The surface covered by this nanobody lay on a bacterial VRR-NUC domain protein and consisted mainly of a loop and the helix that followed it, where leucines and an alanine sat among polar and charged side chains. All structures and outcomes described here were computed, and none was measured.

Target sequence: MRHGPEIRERVIEAHLVMRVRAAGGVAYKFTSPARRSVPDRIVIFPRRIVFVEVKRPGGTLTLAQAREHERLRALGCDVRMIDSRVAIDRFIAEIKS

Starting nanobody sequence: DVQLVESGGGLVQPGGSLRLSCAASGFTSSLGTMSWFRQAPGKEREFIGAILTRFNSIYYAVSEKGRFTISRDNSKNTLYLQMNSLRPEDTAVYYCAANKEERVSSGEDYYDYWGQGTLVTVSS

Co-folded model of the target and the binder:
Amino acid sequence: MRHGPEIRERVIEAHLVMRVRAAGGVAYKFTSPARRSVPDRIVIFPRRIVFVEVKRPGGTLTLAQAREHERLRALGCDVRMIDSRVAIDRFIAEIKS
Amino acid sequence: DVQLVESGGGLVQPGGSLRLSCAASGFTSSLGTMSWFRQAPGKEREFIGAILTRFNSIYYAVSEKGRFTISRDNSKNTLYLQMNSLRPEDTAVYYCAANKEERVSSGEDYYDYWGQGTLVTVSS
Repeated sequence: MRHGPEIRERVIEAHLVMRVRAAGGVAYKFTSPARRSVPDRIVIFPRRIVFVEVKRPGGTLTLAQAREHERLRALGCDVRMIDSRVAIDRFIAEIKS
Repeated sequence: DVQLVESGGGLVQPGGSLRLSCAASGFTSSLGTMSWFRQAPGKEREFIGAILTRFNSIYYAVSEKGRFTISRDNSKNTLYLQMNSLRPEDTAVYYCAANKEERVSSGEDYYDYWGQGTLVTVSS
């Protein structure tokens, strides 16, 4: 059964931006002119950078997105897929610990 | 239809290793994604990682810290989970899951096909 009806990706993304800001960070929109499958946001806290792909609840990564995530991870980047307010709250708690 | 059968579970001491297998049978040429999940007693199922079958591209859950390795034998339609440096908190029933689409989800509702699970117990 899919999780949570009708919550759009932009609602989840807005929650991320709000929670990151409240925790003392910034969540900039990330784009690369040459690469369409890069993660949606670069989340920055003091001495910590995390790429975040935001999805609606039950959302999925395409093959291109999954490969780009793994390419970035192979270069040492922290890359996450986040698809719920709960996952955002867990992410923020992890950052604060 | 597609059937998934996990095997390789058992009792292991902390620090040990196990290799789990998931044999896929039936109409397996249609599978786009195969994944491992686990469920510890009293907890929700937890995504471990997935393999996208066209290029065997592997995607791990962010919580995975490099102790587990996913691989696949294309000729036998068998998915593997190599687990090293096992800890008591790894005790769980381990599930294989699959879907026809070549997409990754950490949500269990995405996956249409599931195995019955194999129990891994890590205790001293």

Residues were numbered sequentially along each chain, without an antibody numbering scheme. At the start, the binder's CDR2 lay against the target helix from Leu63 to Arg73, and its CDR3 met the target loop at Thr60, Leu61 and Thr62. Each variant was made from the running best and compared with it.

The first change, p.Arg103Tyr, replaced a CDR3 arginine that hydrogen-bonded to target Thr60 and lay along Thr60, Leu61 and Thr62. With it in place, predicted binding fell, and the starting design was retained. The variant could not be placed reliably, so its contacts were unknown. A rigid ring may have been unable to follow the loop as the flexible arginine did.

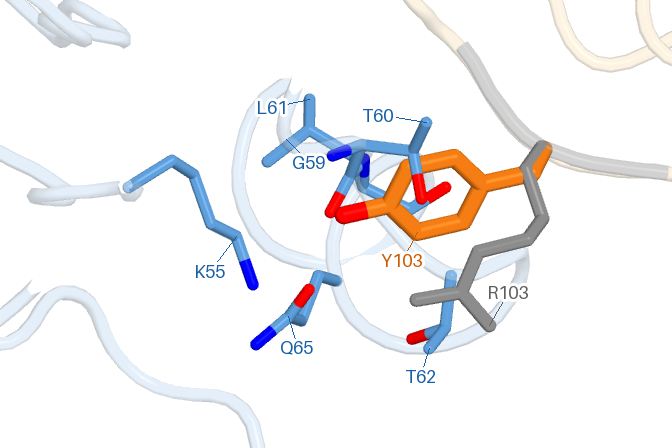
The p.Arg103Tyr variant laid onto the earlier pose, with the old side chain gray, the new one orange, and target residues including Thr60, Leu61 and Thr62 blue. The close-ups each come from a single predicted structure, whose polar contacts are dashed; the text follows the consensus of the predictions, so the two can differ.

In CDR2, p.Phe55Tyr added a hydroxyl to a ring that rested on target Leu63. In this variant, modelled binding was about as strong as in the running best, so Phe55 stayed. The tyrosine kept Leu63 and also reached target Arg67, which suggested that the ring common to both residues did the useful work.

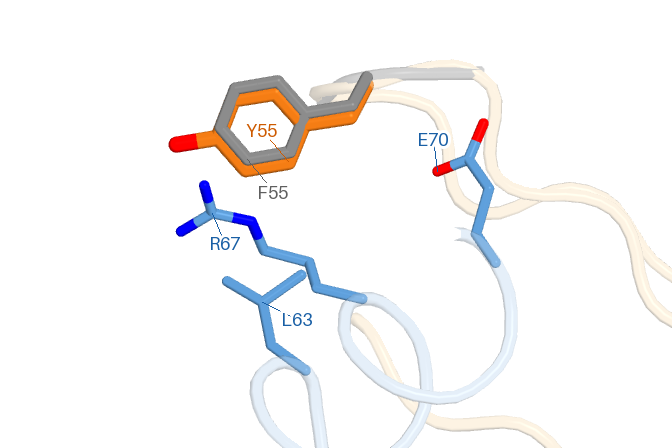
The p.Phe55Tyr change near target Leu63, Arg67 and Glu70, with the old binder laid onto the new pose.

The change p.Ser57Phe enlarged a CDR2 serine that only grazed target Leu63 and Arg67. Interaction with the target was predicted to be favoured, and the variant became the running best. Phe57 lay against target Leu63, Ala66, Arg67 and Glu70, probably burying nonpolar helix surface, including the carbon stems of the charged residues. In CDR3, Arg103 gained a hydrogen bond to the target's Leu61 backbone, and Ser105 met target Thr60.

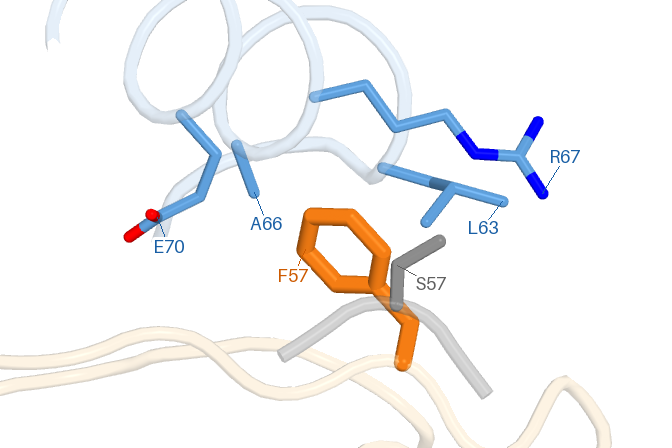
The p.Ser57Phe change beside target Leu63, Ala66, Arg67 and Glu70.

Next door, p.Ile58Leu reshaped a side chain that brushed target Glu70. For computed binding this was inconsequential, and the change was not kept. Leucine made the same marginal contact, so its branching probably mattered little. The bond from binder Arg103 to the target's Leu61 backbone disappeared at no evident cost.

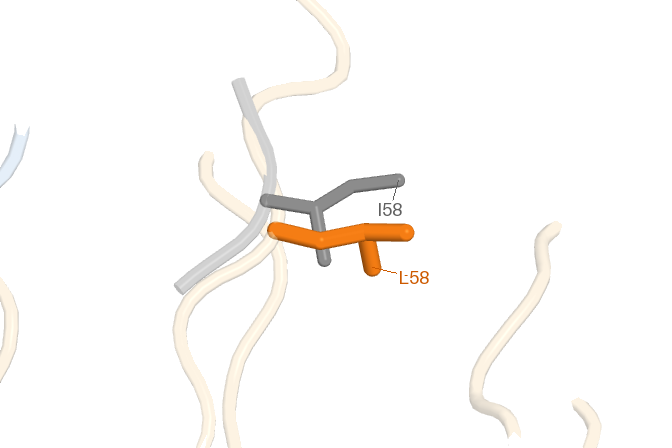
The p.Ile58Leu change, with no target residue close enough to draw.

The change p.Tyr59Asn replaced a CDR2 tyrosine that touched target Leu61, Ala66, His69, Glu70 and Arg73 and hydrogen-bonded to His69. With asparagine in place, predicted binding fell sharply, and Tyr59 stayed. No dependable arrangement of the complex emerged. The short amide presumably could not fill the space between the target's loop and helix.

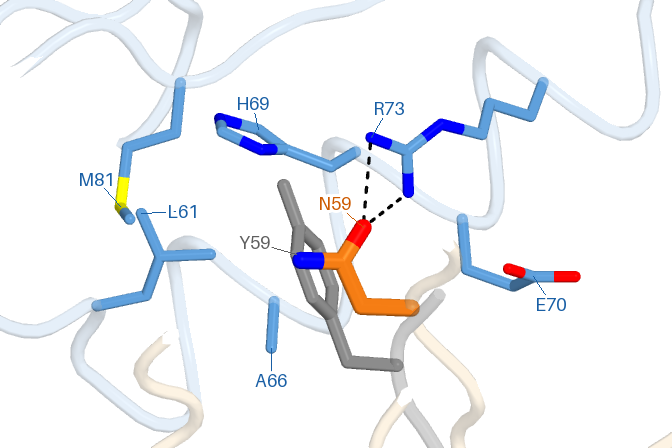
The p.Tyr59Asn change among target Leu61, Ala66, His69, Glu70 and Arg73.

A longer amide replaced the same ring in p.Tyr59Gln. In this variant, the modelled association was far weaker than in the running best, and the change was dropped. Again the binder could not be positioned with confidence. Extra reach and a capacity for hydrogen bonding apparently did not substitute for the broad face of tyrosine.

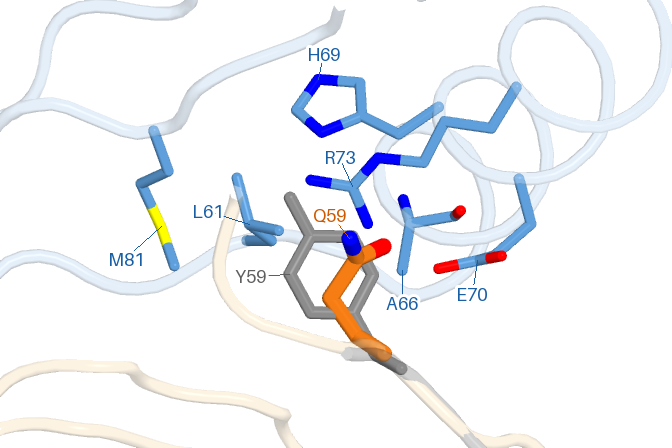
The p.Tyr59Gln variant laid onto the earlier pose, near target Leu61, Ala66, His69, Glu70 and Arg73.

Elsewhere in CDR2, p.Leu52Phe replaced a leucine that by then only skimmed target Leu63. Interaction was computed to be favoured, and the change joined Phe57 in the running best. Phe52 pressed against target Thr62, Leu63 and Ala66, probably filling space where the loop entered the helix. That seemed to outweigh losses in CDR3: Arg103 gave up target Thr62 and its bond to the Leu61 backbone, and Val104 stopped packing against Leu61.

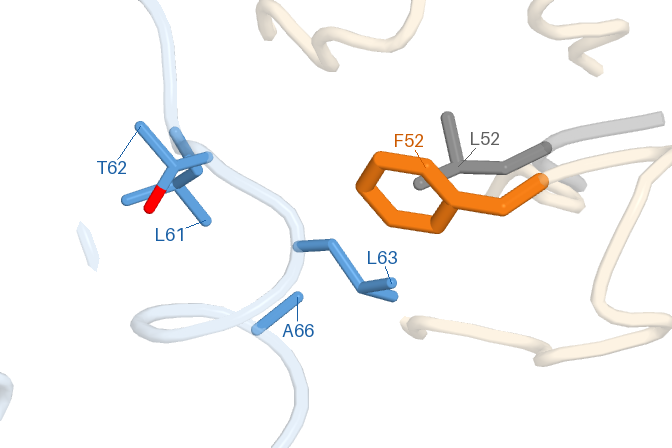
The p.Leu52Phe change beside target Leu61, Thr62, Leu63 and Ala66.

In CDR3, p.Val104Ile lengthened a residue joined to target Leu61 by a hydrogen bond between their backbones. For predicted binding it made little difference, and valine remained. Isoleucine kept that bond and added packing against Leu61, while binder framework residue Tyr60 lost a backbone hydrogen bond to target Glu70. Position 104 seemed to contribute mostly through its main chain.

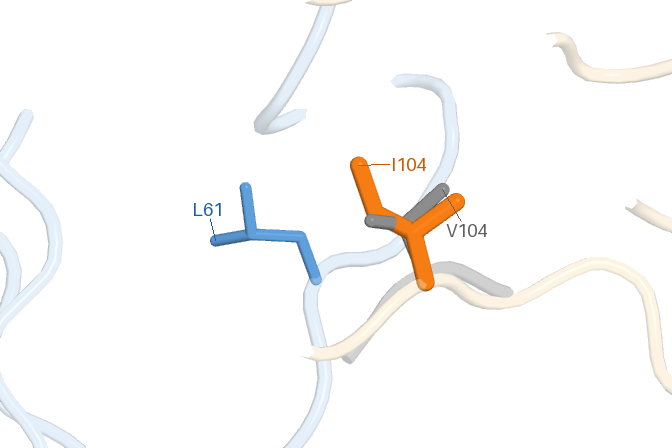
The p.Val104Ile change next to target Leu61.

The change p.Ile58Lys put a positive charge where the CDR2 isoleucine had faint contact with target Glu70. With it in place, modelled binding stayed level, and Ile58 was retained. Lysine, too, scarcely reached the glutamate, and no salt bridge appeared. The side chain was probably poorly placed to use the opposite charge.

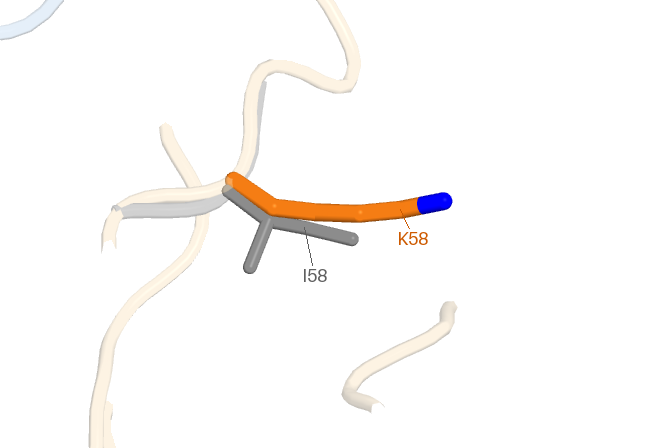
The p.Ile58Lys change, with no target residue near enough to be shown.

With p.Tyr59Leu, an aliphatic side chain replaced the ring that spanned target Leu61 and the helix and bonded to His69. In this variant, predicted binding was far weaker than in the running best, which kept its tyrosine. Leucine made only glancing contact with target Leu61, Ala66 and Arg73. Binder Tyr60 lost its backbone bonds to target Glu70 and Arg73, although binder Val104 regained packing against Leu61. Hydrophobicity alone appeared insufficient without the tyrosine's size, shape or hydroxyl.

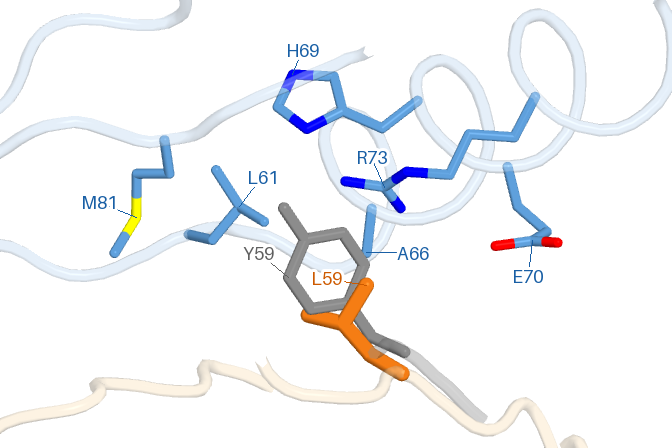
The p.Tyr59Leu change among target Leu61, Ala66, His69, Glu70 and Arg73.

The change p.Phe57Val put a small branched residue in place of the CDR2 ring covering target Leu63, Ala66, Arg67 and Glu70. Interaction was predicted to be disfavoured, so Phe57 stayed. Valine held Leu63 and Arg67 but missed Ala66 and Glu70, and binder Tyr60 lost its bond to Glu70. Like the original serine, valine was probably too short to cover this part of the helix.

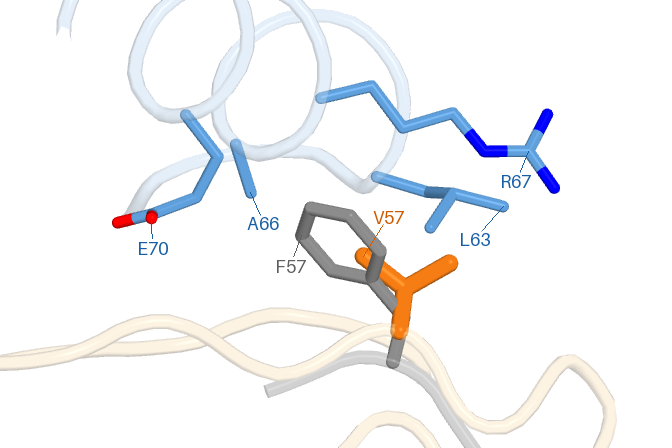
The p.Phe57Val change beside target Leu63, Ala66, Arg67 and Glu70.

In CDR3, p.Ser105Asn replaced a serine that hydrogen-bonded to the backbone of target Gly59 and leaned on Thr60. For computed binding this was very harmful, and serine was kept. Asparagine bonded to the backbones of target Gly58 and Gly59 but no longer rested on Thr60. These contacts did not explain so large a loss, though the tight loop may have suited a smaller residue.

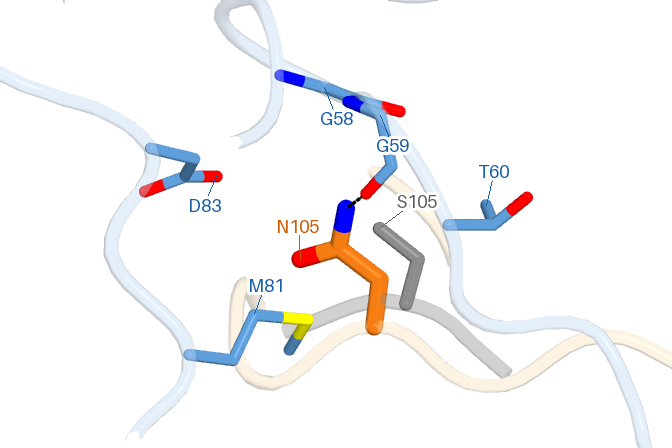
The p.Ser105Asn change near target Gly58, Gly59, Thr60, Met81 and Asp83.

The change p.Phe52Trp enlarged the CDR2 ring that sat against target Thr62, Leu63 and Ala66. With tryptophan in place, predicted binding held about level, and Phe52 remained. The indole touched the same residues, while binder Val104 regained packing against target Leu61 and binder Tyr60 lost its bond to target Glu70. Phenylalanine probably already covered the available surface.

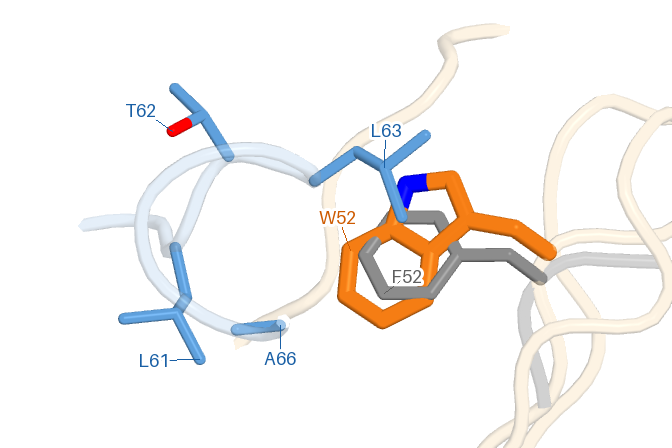
The p.Phe52Trp change beside target Leu61, Thr62, Leu63 and Ala66.

In p.Ser106Leu, a nonpolar residue replaced a CDR3 serine that hydrogen-bonded to target Asp83. In this variant, modelled binding was stronger than in the running best, and the change was carried forward with Phe52 and Phe57. Leucine gave up the hydrogen bond and settled against Asp83 and the target's strand residue Met81, while binder Ser105 gained a bond to the target's Gly58 backbone. Covering methionine was plausibly worth more than a polar bond for which water could compete.

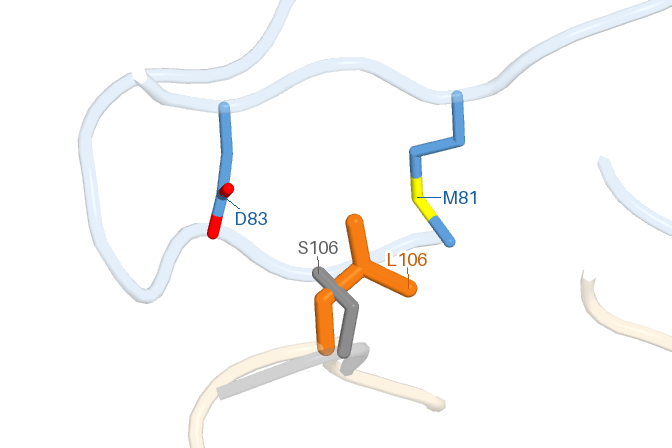
The p.Ser106Leu change next to target Met81 and Asp83.

The change p.Val104Ile was then made in the design carrying Leu106, where valine still shared a backbone hydrogen bond with target Leu61. Predicted interaction was essentially unaffected, and Val104 stayed. As before, isoleucine kept the bond and added contact with Leu61 as binder Tyr60 lost its bond to target Glu70, again suggesting little net value in the extra carbon.

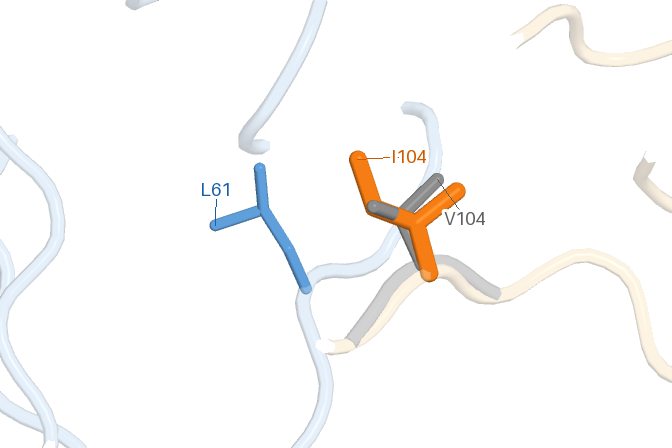
The p.Val104Ile change beside target Leu61.

The change p.Phe52Leu restored the original CDR2 residue in place of the ring touching target Thr62, Leu63 and Ala66. For modelled binding this was very harmful, and Phe52 was retained. Leucine reached only Leu63. Binder Tyr60 and Ala61 lost backbone bonds to target Glu70 and Arg73, respectively, while binder Val62 gained packing against target Arg80, and Val104 against Leu61. Together with the tryptophan result, this suggested that the site called for an aromatic face.

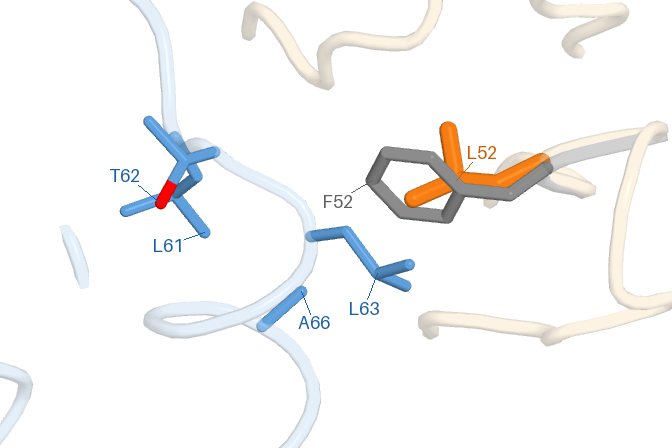
The p.Phe52Leu change beside target Leu61, Thr62, Leu63 and Ala66.

The best design overall combined p.Leu52Phe, p.Ser57Phe and p.Ser106Leu. It was predicted to bind far better than the starting nanobody, and its interface was modelled with moderate confidence.

Final nanobody sequence: DVQLVESGGGLVQPGGSLRLSCAASGFTSSLGTMSWFRQAPGKEREFIGAIFTRFNFIYYAVSEKGRFTISRDNSKNTLYLQMNSLRPEDTAVYYCAANKEERVSLGEDYYDYWGQGTLVTVSS

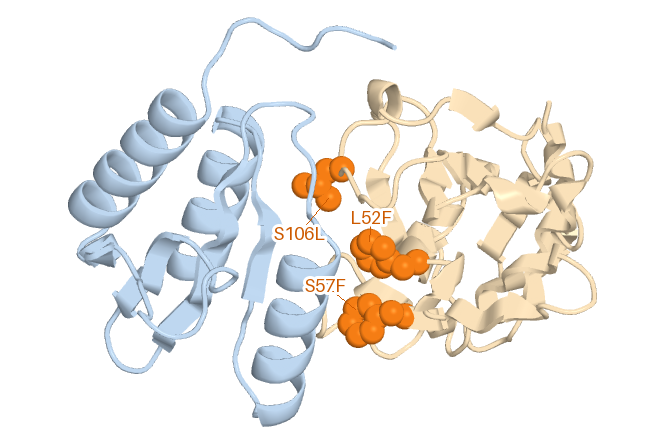
The whole final complex, with the target pale blue, the binder pale orange, and the side chains that differ from the start as orange spheres.

Against this target, the predictions favoured a binder that covered the helix with aromatic CDR2 side chains: phenylalanine or tryptophan at 52, phenylalanine at 57, and tyrosine at 59, hydrogen-bonded to target His69. Either phenylalanine or tyrosine served at 55, and framework Tyr60 and Ala61 added backbone bonds farther along the helix. In CDR3, they favoured arginine at 103 against target Thr60, a backbone bond from 104 to target Leu61, serine at 105 beside the loop glycines, and leucine at 106 against target Met81. The substitutions tried at 58 and 104 offered no predicted gain. The changes to avoid were smaller, nonaromatic residues at 52, 57 and especially 59, tyrosine at 103, and asparagine at 105.